A nanobody against a Pseudomonadaceae DUF2158 protein

The target is a DUF2158 domain-containing protein from Pseudomonadaceae, or possibly one domain of it.

Target sequence: MHRFVEEKMAKVAPVPCDFILGDTVTVTNGYAVEIQGKKILGFVREIDPEFRPEAFIYLDWDCYWFPVSADKLKLEGRDLTI

Starting nanobody (VHH) sequence: QVQLAESGGGLVQPGGSLRLSCSASGGIDDNYGAGWYRQAPGKQRELVASIMNLPGIRTNYADSVKGRFTISRDNVEKRVYLEMNNLKPEDTAVYYCNAIVDFLPYWGQGTQVTVSS

Numbering runs sequentially along each chain, not by an antibody scheme. The site centers on the target's aromatic-rich stretch from W61 to V68, flanked by the regions around N29 and F51. The binder meets it with CDR2, CDR3 and framework residues such as Y37, which hydrogen bonds to target W65 and the backbone of D62. All structures and binding outcomes here are computed, and none has been tested by experiment.

1. Think of S50W with F103G as a predicted downgrade to binding. In the starting design, binder S50 in CDR2 rests against target W65, and F103 in CDR3 lies against F66, V68 and K72. The variant has no reliable pose. Tryptophan may crowd W65, while glycine gives up a large hydrophobic surface, and either could be responsible.

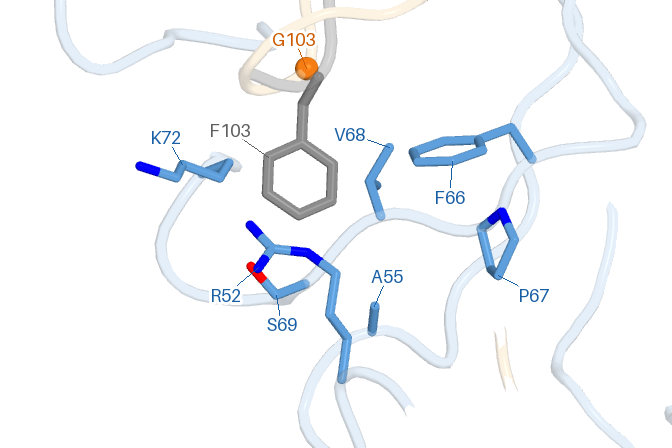
F103G laid onto the earlier pose near target F66, V68 and K72, with the old side chain gray, the new one orange and target residues blue. The close-ups each come from a single predicted structure, whose polar contacts are dashed; the discussion ignores those that don't recur across predictions.

2. The predicted effect of P55G with I100L is weaker binding. Binder P55 in CDR2 touches target E50 and F51, and I100 in CDR3 sits against C63, W65 and F66. The variant cannot be placed with confidence. Glycine may loosen a loop that proline holds rigid, or leucine's different branching may fit the aromatic patch poorly.

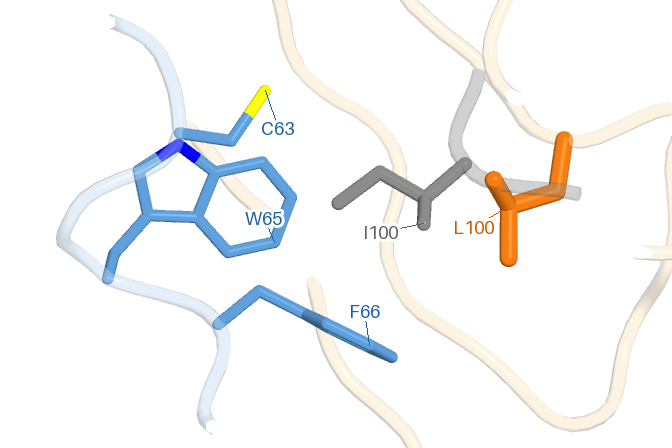
I100L laid onto the earlier pose, beside target C63, W65 and F66.

3. The modeled complex suggests that G33F with P105F loosens binding relative to the running best, still the starting design. Binder G33 in CDR1 grazes target W65 and F66, while P105 in CDR3 lies against W61 and C63. No dependable pose emerges, perhaps because there is no room for a phenyl ring at one or both positions.

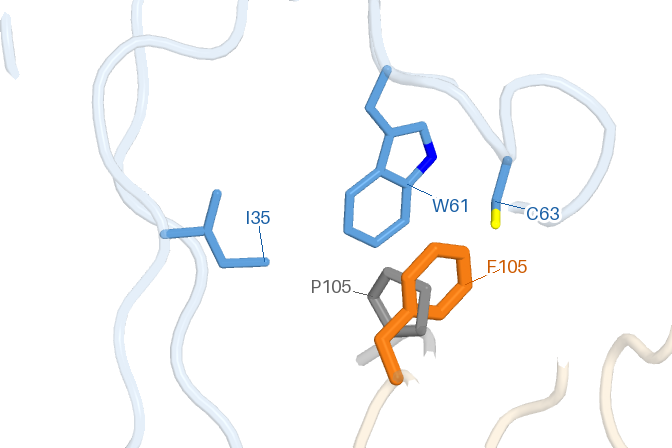
P105F laid onto the earlier pose, near target I35, W61 and C63.

4. After A34Y and I100A, the binder is predicted to bind tighter, and this variant becomes the running best. Binder A100 keeps isoleucine's contacts with target C63, W65 and F66 and adds W61, so the smaller side chain may let CDR3 settle closer. Position 34 in CDR1 only brushes W65 before and after. Elsewhere, binder N60 gains a hydrogen bond to target K8, and D102 gains a backbone hydrogen bond to N29 and contact with Y31. Binder P55, F103 and L104 lose target E50, F66 and V33, respectively. Neither mutation can be credited alone.

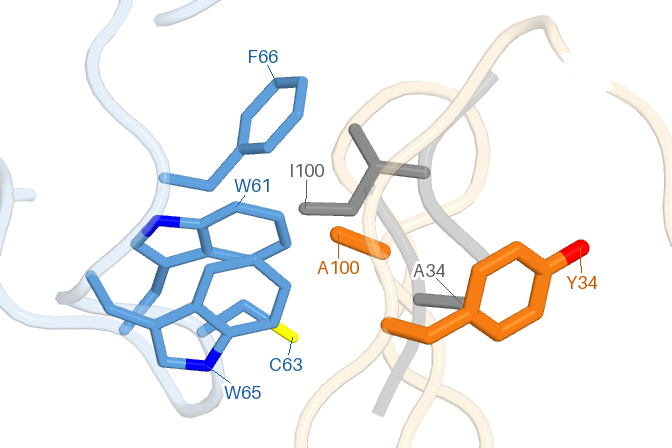
I100A and A34Y, with target W61, C63, W65 and F66.

5. Think of G33W with D102Q as a large predicted downgrade. In the running best, binder D102 in CDR3 hydrogen bonds to target N29 and the G30 backbone and leans on Y31. The variant yields no trustworthy pose. The longer, neutral glutamine could disturb that arrangement, or tryptophan at 33 could collide with target W65 and F66.

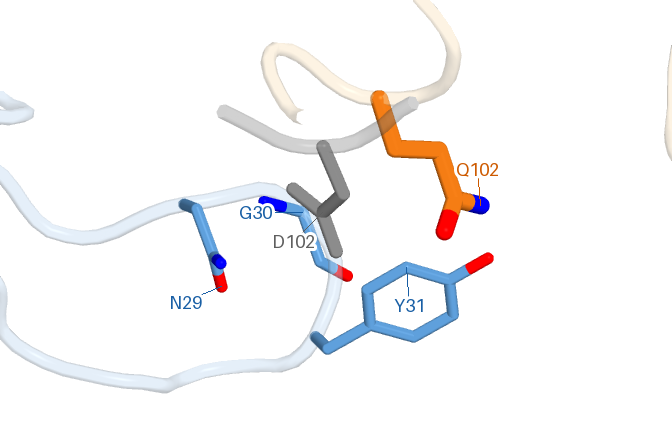
D102Q beside target N29, G30 and Y31.

6. The expected effect of Y34V with L104F is that binding gets weaker. Binder L104 in CDR3 only skims target N29, I35 and W61, whereas F104 rests firmly on I35. However, binder A100 loses target W65. Valine at 34 remains as marginal a contact as tyrosine, so a gain at the edge may come at the expense of the central fit.

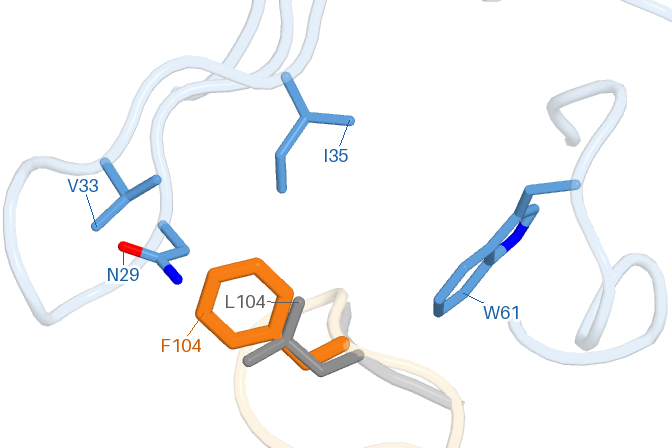
L104F among target N29, V33, I35 and W61.

7. The modeled complex suggests that G33I with P105K greatly loosens binding. Binder P105 now sits against target W61 and D62, and the variant has no reliable pose. Lysine might pair with D62, but it sacrifices proline's rigid ring, while isoleucine adds bulk at 33, next to target W65 and F66.

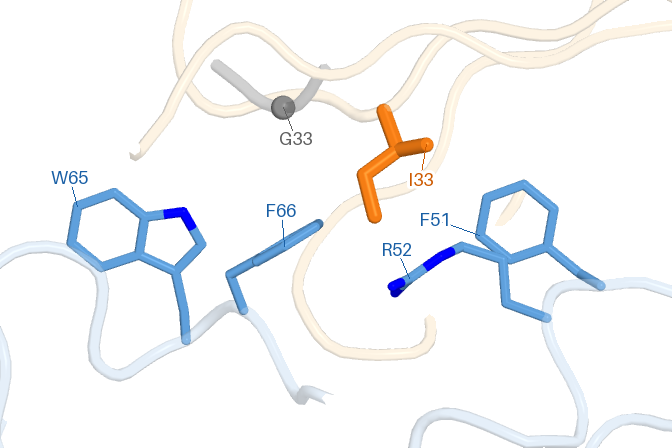
G33I near target F51, R52, W65 and F66.

8. After N53F and V101M, the binder is expected to bind much tighter, making this the running best. In CDR2, binder N53 has only glancing contact with target F51, whereas F53 forms a backbone hydrogen bond to R52. That bond does not use the ring, so phenylalanine may act by repositioning the loop. In CDR3, V101 has no stable contact and M101 just reaches target W61. These modest changes do not fully explain the size of the gain.

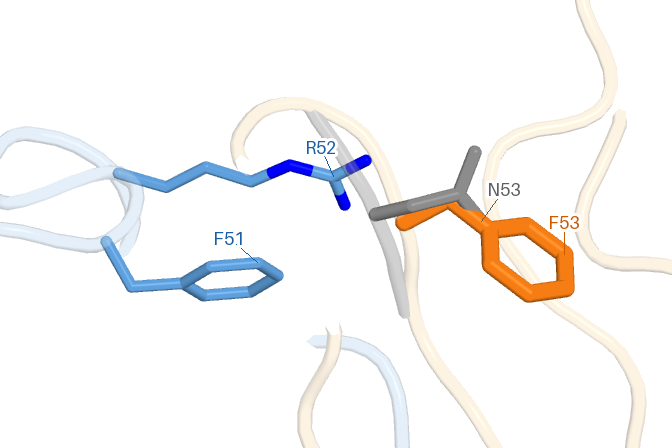
N53F beside target F51 and R52.

9. Think of Y34A with F53N, both returns to starting residues, as a large predicted downgrade. Binder N53 goes back to grazing target F51, and the backbone hydrogen bonds from binder positions 53 and 54 to R52 disappear. Binder D102 also loses its packing against target N29, while position 34 still only brushes W65. Since A100 and M101 remain, the result suggests that Y34, F53 or both matter.

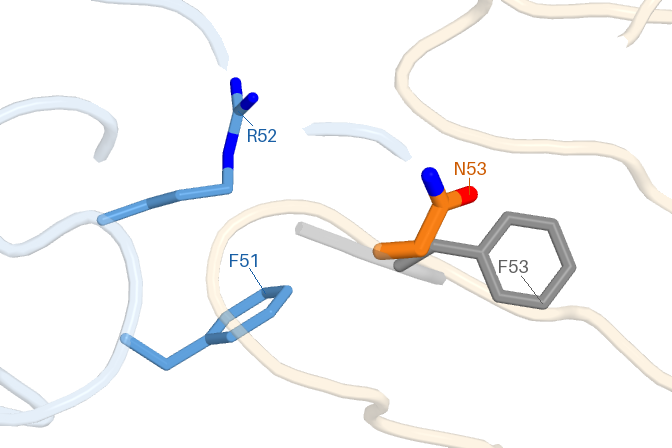
F53N next to target F51 and R52.

10. The computed effect of Y34N with D102E is weaker binding. Binder E102 preserves aspartate's contacts with target N29 and Y31 and adds a hydrogen bond to the G30 backbone. Yet framework L47 loses its backbone hydrogen bond to target Y64, and binder N98 loses C63. N34 has as little contact as Y34, so any role for the tyrosine is probably indirect, perhaps in supporting the binder's loops.

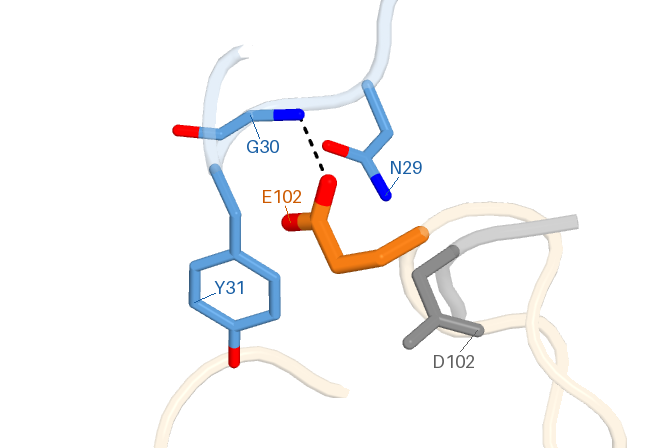
D102E with target N29, G30 and Y31.

11. The modeled complex suggests that G35S with F103Q loosens binding greatly. Binder F103 now nestles among target V27, N29, W61 and V68, a mostly hydrophobic pocket that should suit polar glutamine poorly. Binder G35 in CDR1 lies at the edge of target W65, where even serine could intrude. With no dependable pose for the variant, both explanations remain open.

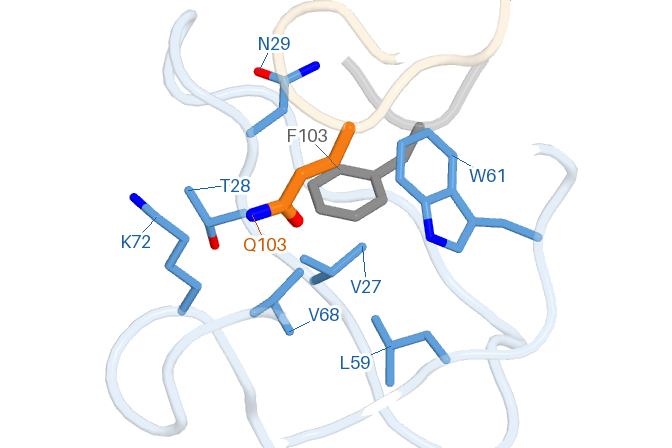
F103Q laid onto the earlier pose, near target V27, N29, L59, W61 and V68.

12. After S50I and I51T in CDR2, the binder is predicted to bind tighter, and both are carried into the running best. Binder I50 keeps serine's contact with target W65 and also reaches F4, plausibly a good use of a medium hydrophobic side chain between aromatic rings. T51 loses isoleucine's faint touch on W65. The pose shifts, bringing binder D30 onto target F51, N31 onto R52 and M52 onto P67, while L47 leaves Y64 and M52 leaves F51. The gain cannot be assigned to I50 alone.

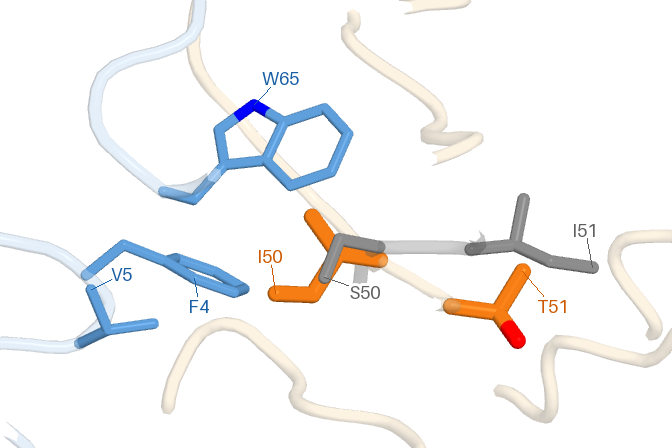
S50I and I51T, with target F4, V5 and W65.

13. Think of I50Y with L104P as a large predicted downgrade. Binder I50 lies against target F4 and W65, and L104 now covers N29, G30 and Y31. The variant cannot be placed with confidence. Tyrosine may be too bulky at 50, as tryptophan may be, and proline could distort the CDR3 backbone.

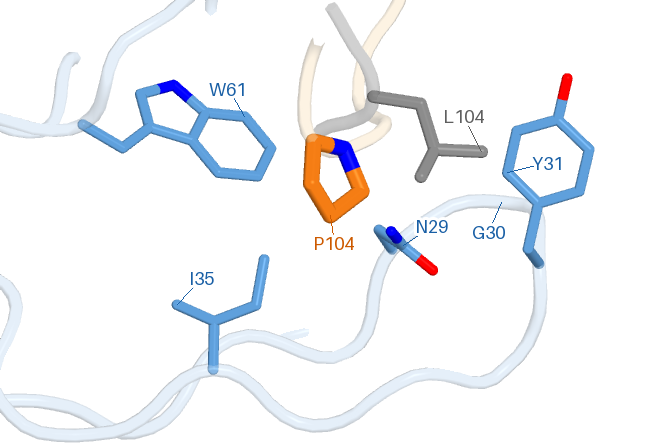
L104P near target N29, G30, Y31, I35 and W61.

14. The predicted effect of D102E with L104R is much weaker binding. Binder E102 keeps the same packing and backbone hydrogen bond with target G30, but R104 retains only Y31, losing N29 and G30. Binder D30, N31 and M52 lose target F51, R52 and P67, respectively. New contacts, including L54 with target F51, W107 with D62 and a salt bridge from D63 to R3, evidently do not compensate. The long, charged arginine may lie less snugly here than leucine.

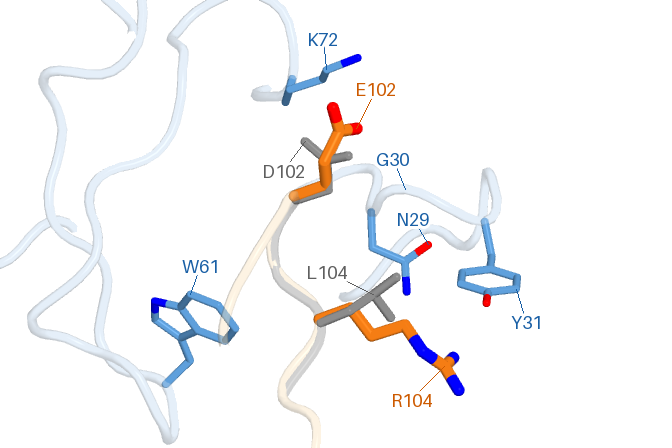
L104R and D102E, with target N29, G30, Y31, W61 and K72.

15. The modeled complex suggests that M101A with F103L loosens binding. Binder M101 now rests on target R52, whereas A101 merely grazes F66. Binder F103 fills a pocket of target V27, N29, I35, K38, L59 and W61, but L103 keeps only N29 and W61 and moves toward V68 and K72. Binder A100 gains W61, while D30 loses F51 and L54 loses V44 and P67. Both smaller side chains plausibly leave useful surface uncovered.

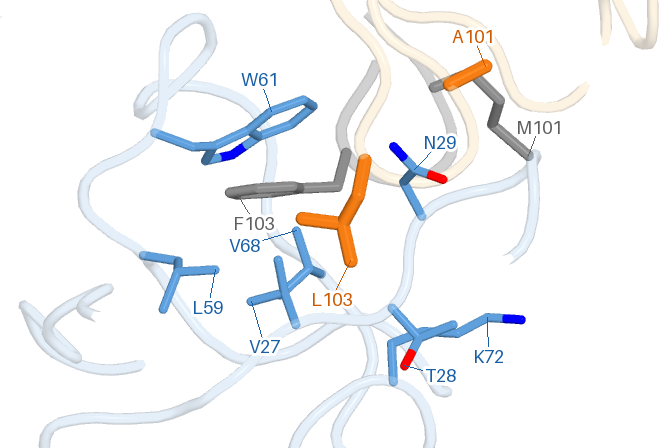
F103L and M101A, with target V27, N29, L59, W61, V68 and K72.

16. After G33I and A99V, the binder is expected to bind far more loosely. Binder G33 skims target W65 and F66, and A99 in CDR3 skims C63. The variant has no reliable pose. Light contact need not mean spare room, and either branched side chain could crowd the target loop.

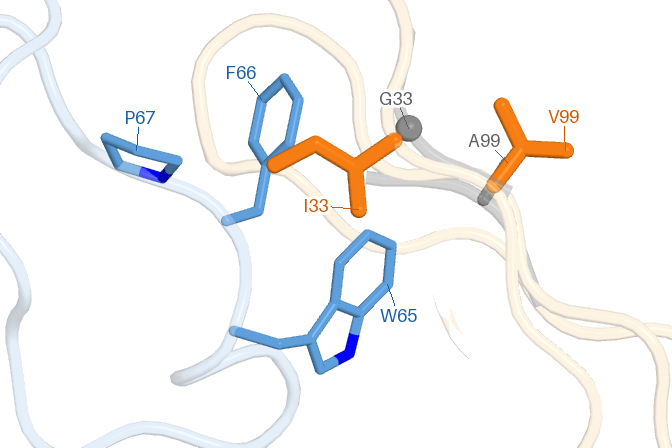
G33I and A99V laid onto the earlier pose, near target W65, F66 and P67.

The best design overall is variant 12, carrying A34Y, S50I, I51T, N53F, I100A and V101M. It is predicted to bind far better than the start, with a confidently modeled interface.

Final sequence: QVQLAESGGGLVQPGGSLRLSCSASGGIDDNYGYGWYRQAPGKQRELVAITMFLPGIRTNYADSVKGRFTISRDNVEKRVYLEMNNLKPEDTAVYYCNAAMDFLPYWGQGTQVTVSS

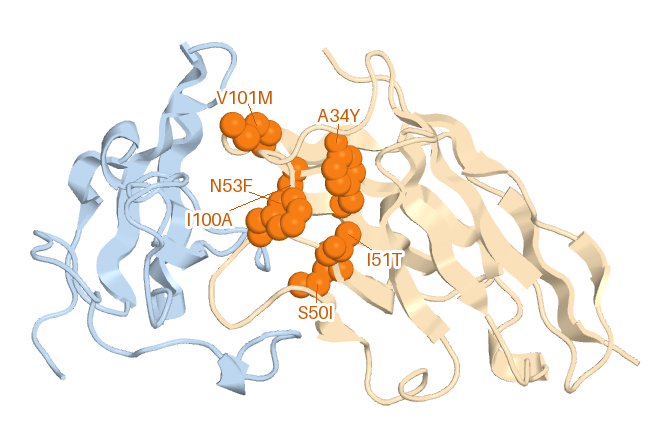
The final complex, with the target pale blue, the binder pale orange and side chains that differ from the start as orange spheres.

The predictions favor a close hydrophobic fit around target C63, W65 and F66, supplied by a small A100 and medium-sized I50 and M52, with framework L47 packing and Y37 hydrogen bonding alongside. They favor an aromatic F103 in the pocket near target V27, L59 and W61, flanked by D102 and L104 along N29 to Y31 and by P105 on W61. Binder F53 and the long M101 cover target F51 and R52, and Y34 appears worth keeping despite its scant contact.

The predictions disfavor bulk at binder G33, large aromatics at 50, smaller or polar residues at 103, and the replacements tried at 104 and 105. Since every variant pairs mutations, these preferences are inferences, best supported where they recur, as at G33 and F103.